User: The target is a bacterial endonuclease, or possibly one domain of it: MYFAYVLKNKNSGKYYHGHTDNLARRLFEHNEEKRHYAGVRGPWEIVYYEEFSTRSEAMEREKFFKGGSGREFLKNILNK

The starting antibody Fv, numbered sequentially along each chain, is: VH: EVQLVQSGAEVKKPGESLKISCKGSGYNSDTLNFGWVRQMPGKGLEWMGVILPLLSQIRYSPSFQGQVTISADKSISTAYLQWSSLKASDTAMYYCARQRIMAIGINANWYMDVWGKGTTVTVSS VL: QSVLTQPPSASGTPGQRVTISCSGSSSNIGSFSVYWYQQLPGTAPKLFIYRNNKRPSGVPDRFSGSKSGTSASLAISGLRSEDEADYYCAASEDDFGHIVFGTGTKVTVL

Predicted starting complex, target first:
């Protein structure tokens, strides 16, 4: 089982898009390392995800989230 | 692998409160989204709403908004459906189901793949 | 509108092909995939078709689904007595989790 996910930085409000086979581990990694993602350090919170049977499907959806149509989709989902 | 265990049948009087439960178990049960479905005697399936515990979000059907309360305890992978004051018309079978979200094309598609056995609620004088 | 329209009943003899229509709108079937559920008497629904035409493991290949425009169809070929059940179509109504079910079809094996 694979996931395409969206994190939001609690301080800056910036978004991060990724894919993983384990959401809990990946969220912990983003926060535990204290490193900057897109120039911003944690803390991060999960704000959206979708499930997939294959990694390639999850990667494709991550790519969609990073494009214009994907950003519009996420704007609608996340503003509810 | 995922199983949903619902609380037992309930016989109640009008005006009483009720809270029924649905406990998920299995791999990745901490990411379960719980949908609720009503089936009145001899009738079809009606989607009531969904709770997404990981996202702390609840979505209701317009027909059930304000009529019931959906909640969850993420620490025990359990969702709840609750009435503050039951009516005779609440007599029905109530199913919980794992409600999943997958992308197909641009859109997010929602569906139910694992169902609990249901909780019969009977409300009568 | 939050309901998909199905015929209330369908029937056939063993070995026949039975089809069940499901009619929706652009906001549901027109935009989202169709799912089908079988409900045997006294039991919970079971997913029989997902993503318009795919079968979960354990569902016989005599069950098939299709979608065209705002309508969908479930076909049962080689009808058997154990197929006697209620069948519901379903689709998303929006991206936010709302699922709409069909009115249901009782399939009778004569």
């Amino acid at each position: 089982m694979y996931f395409a996910y969206v994190l939001k930085n609690k301080n800056s409000g910036k978004y991060y898009h990724g894919h993983t086979d384990n959401l809990a581990r990946r969220l912990f990694e983003h926060n535990e390392e204290k490193r900057h993602y897109a120039g911003v350090r944690g803390p991060w919170e999960i704000v959206y995800y979708e499930e997939f049977s294959t990694r390639s499907e999850a990667m494709e959806r991550e790519k969609f989230f990073k494009g214009g149509s994907g950003r519009e989709f996420l704007k609608n989902i996340l503003n509810k | 692998e995922v199983q949903l265990v619902q609380s037992g049948a309930e016989v109640k009087k009008p005006g009483e409160s009720l809270k029924i439960s649905c406990k998920g178990s299995g791999y990745n049960s901490d990411t379960l989204n719980f949908g609720w479905v009503r089936q009145m005697p001899g009738k079809g399936l009606e989607w009531m709403g969904v709770i997404l515990p990981l996202l702390s979000q609840i979505r209701y059907s317009p027909s059930f908004q304000g009529q019931v309360t959906i909640s969850a305890d993420k620490s025990i992978s359990t969702a709840y459906l609750q009435w503050s004051s039951l009516k005779a018309s609440d007599t029905a079978m109530y199913y919980c189901a794992r409600q999943r979200i997958m992308a197909i094309g641009i859109n997010a598609n929602w569906y139910m793949d694992v169902w609990g056995k249901g909780t019969t609620v009977t409300v009568s004088s | 509108q939050s309901v998909l329209t199905q015929p209330p009943s369908a029937s056939g003899t063993p070995g026949q092909r039975v089809t069940i229509s499901c009619s929706g709108s652009s906001s549901n079937i027109g935009s989202f995939s169709v799912y089908w559920y079988q409900q045997l008497p006294g039991t919970a629904p079971k997913l029989f078709i997902y993503r318009n035409n795919k079968r979960p493991s354990g569902v016989p290949d005599r069950f098939s689904g299709s979608k065209s425009g705002t309508s969908a169809s479930l076909a049962i070929s080689g009808l058997r007595s154990e197929d006697e059940a209620d069948y519901y179509c379903a689709a998303s109504e929006d991206d936010f989790g709302h699922i709409v079910f069909g009115t249901g079809t009782k399939v009778t094996v004569l």

Expert: All structures and binding outcomes here are computed predictions, not measurements.

User: What happens with heavy-chain L55R, I101V and M102R?

Expert: The calculation disfavors this variant, so the starting design remains the baseline. There, L55 in CDR-H2 lies against the target's I46–Y49 strand. In CDR-H3, I101 touches target Y48 and E50 and makes a backbone hydrogen bond with E51, which M102 also touches. The variant has no reliable pose, though a charged arginine plausibly suits that largely hydrophobic strand poorly.

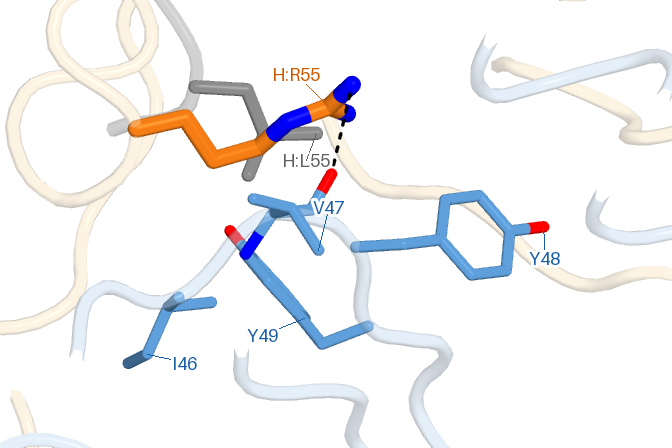
Heavy-chain L55R beside target I46–Y49, with the old side chain gray, the new one orange and target residues blue. Throughout, dashed lines are the polar contacts of just the one model drawn; the text follows the consensus of the predictions, so the two can differ.

User: And heavy-chain L55R and I101V with light-chain F96Y?

Expert: This is also disfavored. F96, in CDR-L3, originally rests against target N76, I77 and K80, but the variant's placement is too uncertain to say what tyrosine does there. Both variants so far share L55R and I101V, so neither substitution can be singled out.

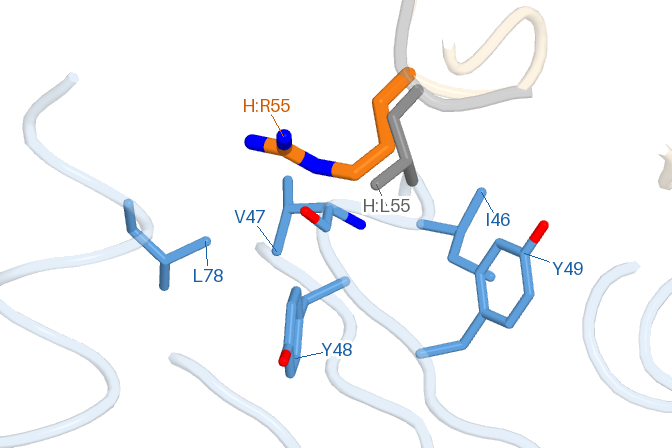
Heavy-chain L55R, overlaid on the earlier design's pose, near target I46–Y49 and L78.

User: What about heavy-chain R59F, N107K and A108I?

Expert: The calculation prefers the baseline. There, R59 has no lasting target contact, N107 grazes target R61, and A108 touches target F73. Lysine might repel R61 and isoleucine might crowd F73, but without a dependable pose these are guesses.

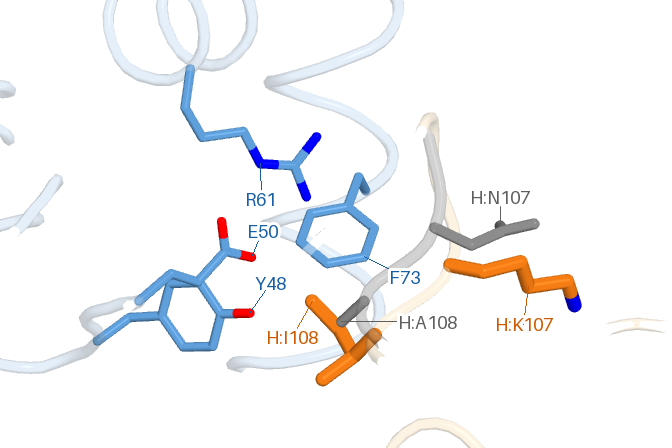
Heavy-chain A108I and N107K with target Y48, E50, R61 and F73.

User: How do heavy-chain I101V and M102R fare with light-chain D95Q?

Expert: The calculation is essentially indifferent, and the baseline stays. V101 keeps the backbone bond to target E51 and the contact with E50, but loses Y48. R102 trades methionine's contact with E51 for a hydrogen bond to target S53 and a salt bridge with E57. Light-chain Q95 adds target F73 to the existing I77 contact. Gains and losses may cancel. Since valine is tolerated here, suspicion for the earlier setbacks shifts toward L55R.

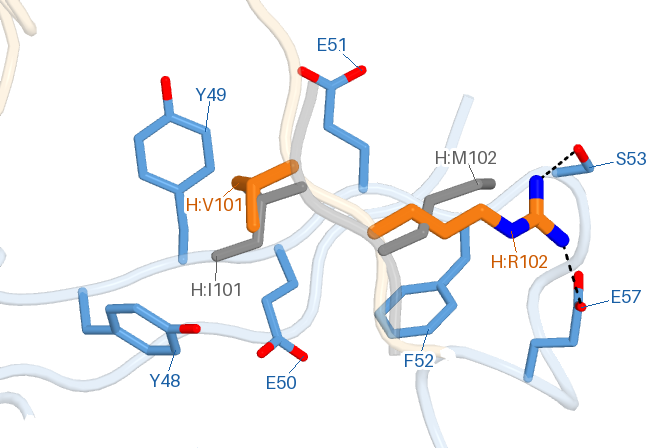
Heavy-chain I101V and M102R with target Y48–S53 and E57.

User: What comes of heavy-chain L54V, A103S and I106P?

Expert: They are disfavored, and no trustworthy pose emerges. In the baseline, L54 nestles against target L23, I46 and Y49, and A103 against F52 and R61. I106 touches target F64 while its backbone hydrogen-bonds to R61. Valine shortens a hydrophobic side chain, serine adds polarity and proline constrains the loop, so any of them could be responsible.

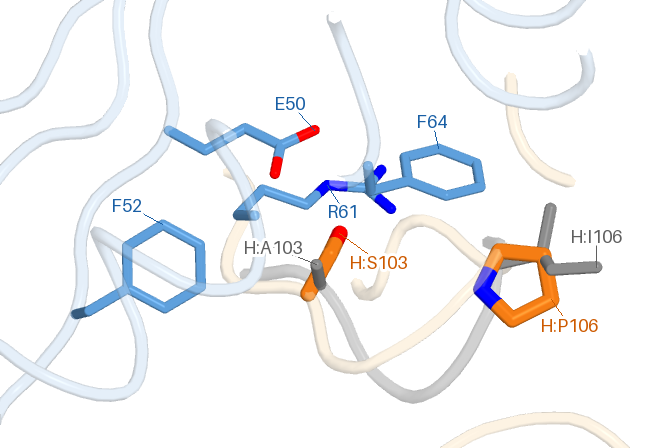
Heavy-chain A103S and I106P with target E50, F52, R61 and F64.

User: Suppose heavy-chain I101V and A103I are combined with light-chain F96Y.

Expert: That combination is disfavored by the calculation. Its new contacts cannot be established, but the space A103 occupies by target F52 and R61 may be too tight for isoleucine. The accompanying substitutions leave this unproven.

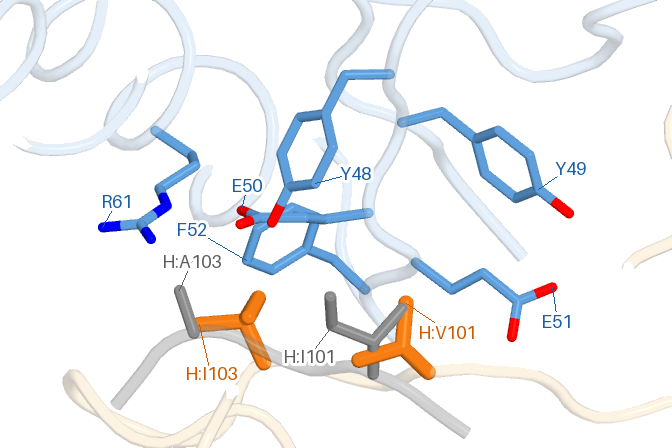
Heavy-chain A103I and I101V with target Y48–F52 and R61.

User: What about heavy-chain L54I, R100P and I101F?

Expert: Again the calculation favors the baseline, and it cannot place the variant with confidence. Proline removes the charge behind R100's salt bridge with target E51, and might distort the neighboring backbone bond from position 101. The reshaped hydrophobic side chains at 54 and 101 could also contribute.

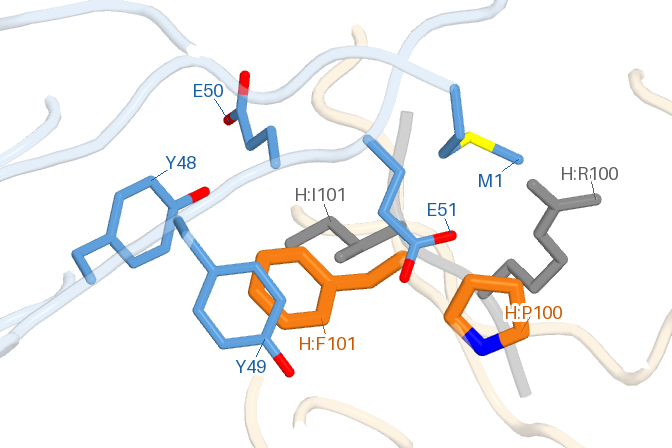
Heavy-chain I101F and R100P with target M1 and Y48–E51.

User: And heavy-chain M102R and I106L with light-chain D95S?

Expert: This variant is favored by the calculation and becomes the baseline. R102 again reaches target S53 and E57, pairing its positive charge with the glutamate. L106 preserves the F64 contact and the backbone bond to R61, although heavy-chain G105 loses its own bond to R61. Light-chain S95 only brushes target F73 and I77. The salt bridge is an attractive explanation, but it also appears in the neutral variant, so M102R cannot take sole credit.

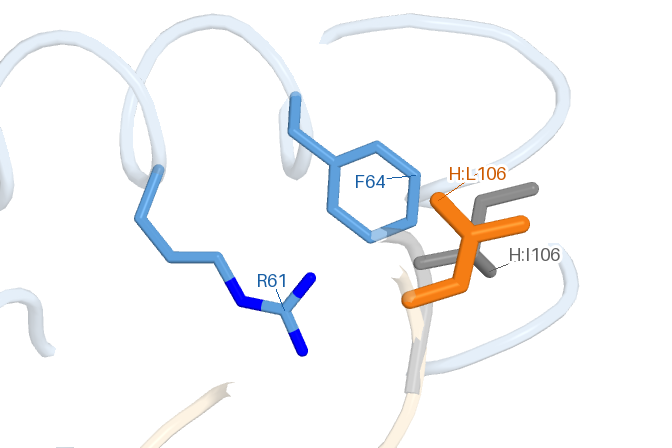
Heavy-chain I106L with target R61 and F64.

User: What does light-chain F96Y do alone?

Expert: It makes no appreciable difference to the calculation and is not kept. In this baseline, F96 touches target N76 and I77, whereas Y96 leans on K80. Apparently either aromatic ring can find a resting place at this end of the target.

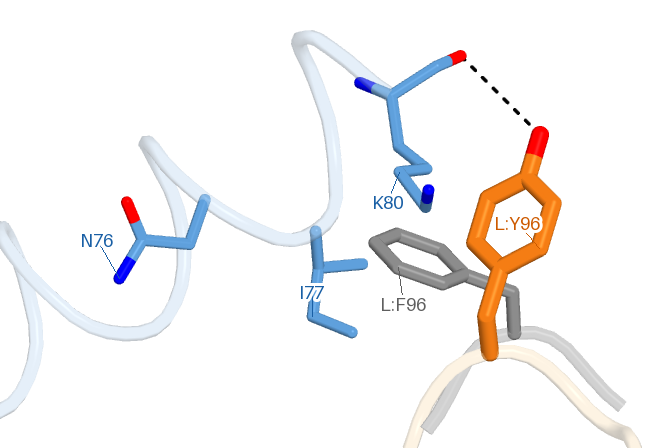
Light-chain F96Y with target N76, I77 and K80.

User: What about heavy-chain L106I with light-chain S95Q and F96Y?

Expert: The calculation favors these, and all three enter the baseline. Restoring I106 keeps the same contacts with target R61 and F64. The longer Q95 settles against target F73, while Y96 retains N76 and I77 and adds a hydrogen bond to the backbone of N76. Because F96Y alone is neutral, any benefit from it probably depends on its surroundings.

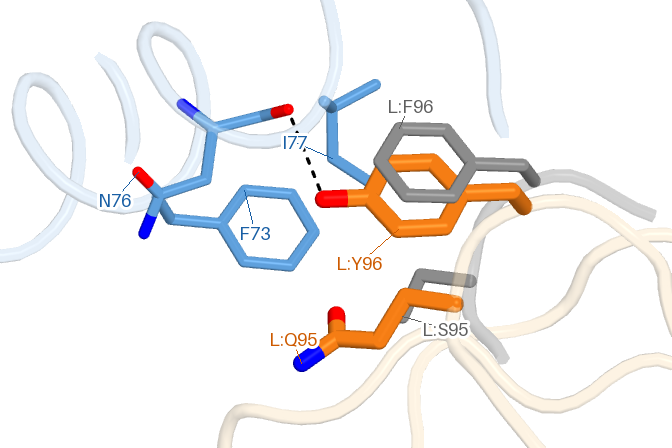
Light-chain F96Y and S95Q with target F73, N76 and I77.

User: How do heavy-chain R100L, I101L and I104S fare?

Expert: They are strongly disfavored, leaving no credible pose. Leucine cannot reproduce R100's salt bridge with target E51. I101 lies against target E50 and bonds to the E51 backbone, while I104 has no persistent target contact. Both variants replacing R100 lose ground, which suggests its charge matters, though neither isolates it.

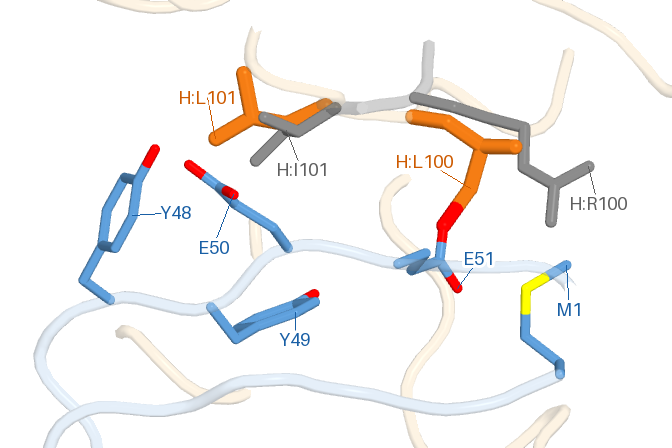
Heavy-chain I101L and R100L with target M1 and Y48–E51.

User: And heavy-chain N28Y, Q57N and G105A?

Expert: The calculation disfavors them by a wide margin, and the pose is unresolved. Baseline contacts do not explain this: N28 in CDR-H1 has no stable partner, Q57 only skims target V47, and G105 only skims R61. Perhaps CDR-H3 needs glycine's flexibility.

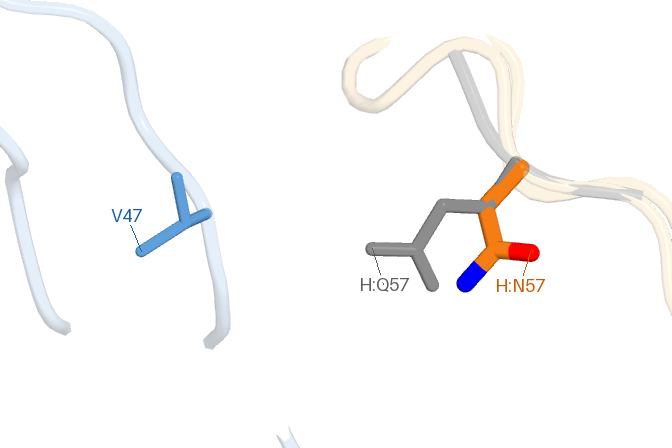
Heavy-chain Q57N, overlaid on the earlier design's pose, beside target V47.

User: What happens with heavy-chain I101R?

Expert: It is strongly favored by the calculation and joins the baseline. Arginine keeps the contact with target E50 and the backbone bond with E51, and adds contact with Y48 and a hydrogen bond to the Y49 backbone. Its long stem and polar tip seem suited to lying along this strand while bonding to it. Elsewhere, heavy-chain L54 gains target Y49 and R100 gains M1, while R102 loses its S53 bond and light-chain Q95 leaves F73. As the only substitution, I101R accounts for the net gain.

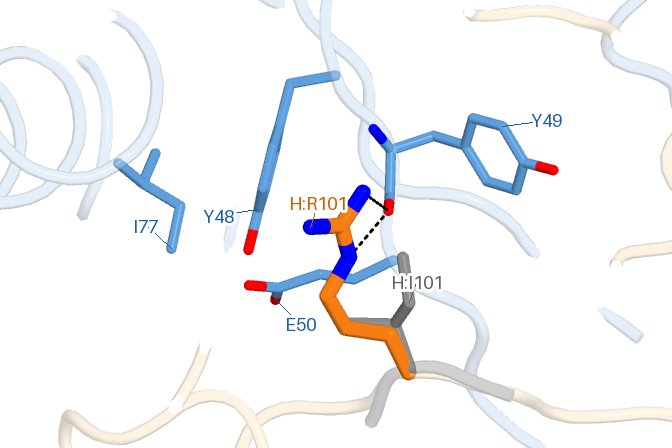
Heavy-chain I101R with target Y48, Y49, E50 and I77.

User: What does heavy-chain L55R do by itself?

Expert: The calculation comes down heavily against it. Leucine covers target I46, V47, Y48 and Y49, and with arginine no convincing pose remains. This isolates a substitution present in earlier disfavored variants, and the likely cost is forcing a charge against a hydrophobic patch.

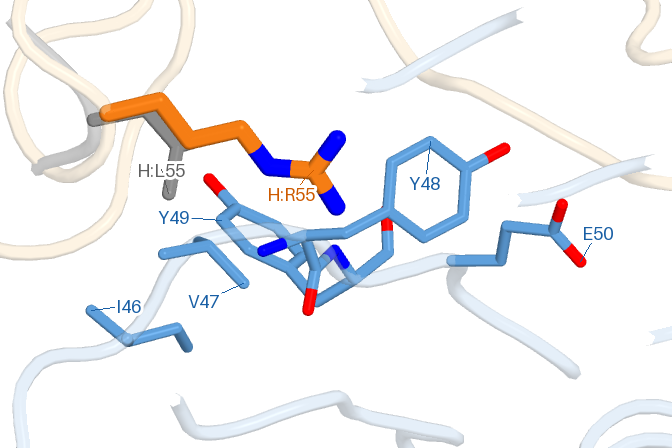
Heavy-chain L55R, overlaid on the earlier design's pose, near target I46–E50.

User: And heavy-chain N28D?

Expert: It is neither favored nor disfavored, so N28 stays. In the current baseline, asparagine touches target F3, whereas aspartate makes only a glancing contact with target D21. The F3 contact therefore seems to contribute little.

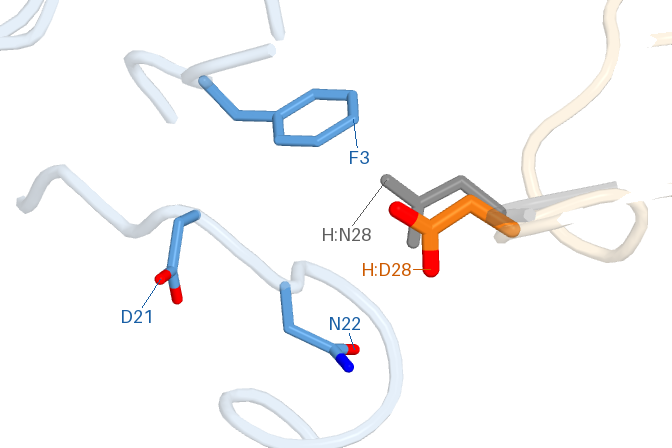
Heavy-chain N28D with target F3, D21 and N22.

User: What about heavy-chain N28L, D30L and L55R?

Expert: This variant is sharply disfavored, with no well-defined placement. It replaces N28 beside target F3 and D30, which grazes target A24. L55R could explain the result alone, so little can be learned about the two leucines.

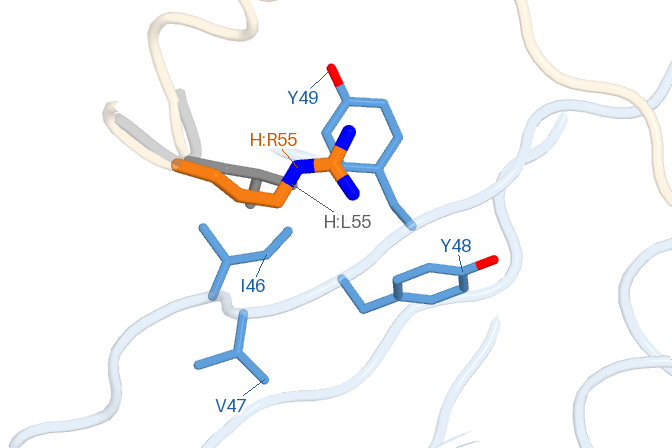
Heavy-chain L55R, overlaid on the earlier design's pose, with target I46–Y49.

User: How do heavy-chain N33M, L55I and R102V fare?

Expert: The calculation strongly disfavors them. M33 touches target Y49 but loses asparagine's hydrogen bond to it. I55 holds target I46, V47 and Y49 but misses Y48, and V102 gives up the E57 salt bridge without finding another steady partner. Heavy-chain T31, L54 and R100 also lose target L23, I46 and M1, respectively. Heavy-chain A108 and light-chain Q95 gain target F73, apparently too little to compensate. No single substitution can be blamed.

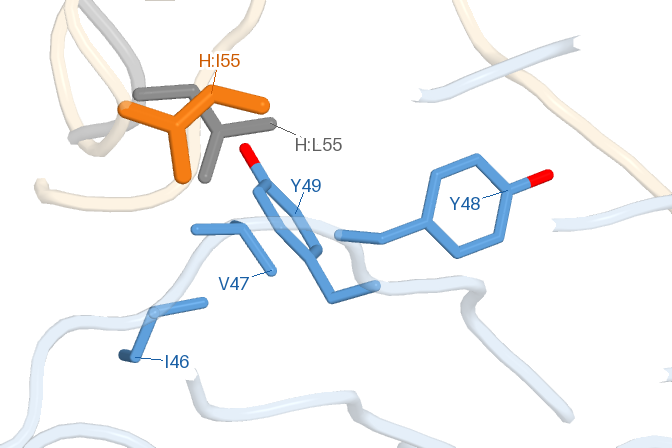
Heavy-chain L55I with target I46–Y49.

User: Which design is best overall?

Expert: The one carrying heavy-chain I101R and M102R with light-chain D95Q and F96Y. The calculation favors it far above the start, with moderate confidence in the modeled interface. Its sequence is: VH: EVQLVQSGAEVKKPGESLKISCKGSGYNSDTLNFGWVRQMPGKGLEWMGVILPLLSQIRYSPSFQGQVTISADKSISTAYLQWSSLKASDTAMYYCARQRRRAIGINANWYMDVWGKGTTVTVSS VL: QSVLTQPPSASGTPGQRVTISCSGSSSNIGSFSVYWYQQLPGTAPKLFIYRNNKRPSGVPDRFSGSKSGTSASLAISGLRSEDEADYYCAASEDQYGHIVFGTGTKVTVL

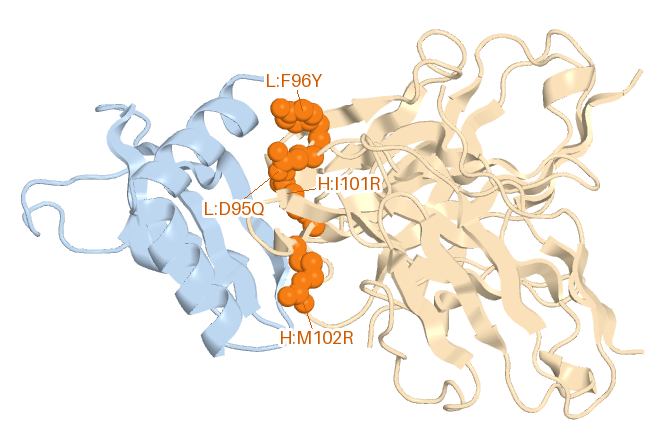
The final complex, with the target pale blue, the antibody pale orange and side chains differing from the start as orange spheres.

User: What does this target want from a binder?

Expert: The predictions favor hydrophobic cover and polar bonds along the target's I46–F52 strand. Heavy-chain L54 and L55 supply the cover, with L54 also reaching target L23, while heavy-chain N33 and the T31 backbone hydrogen-bond to target Y49.

They also favor arginines at heavy-chain 100–102. R100 pairs with target E51, R102 pairs with target E57, and R101, the clearest individual gain, lies along the strand and bonds to its backbone. Farther along the loop, small A103 fits by target F52 and R61, and hydrophobic I106 meets target F64. An aromatic residue at light-chain 96 covers target I77 and K80.

Above all, the predictions argue against arginine at heavy-chain 55. More tentatively, because the evidence comes from combined substitutions, they discourage removing R100, R102 or N33, enlarging A103 or G105, and introducing proline at heavy-chain 100 or 106.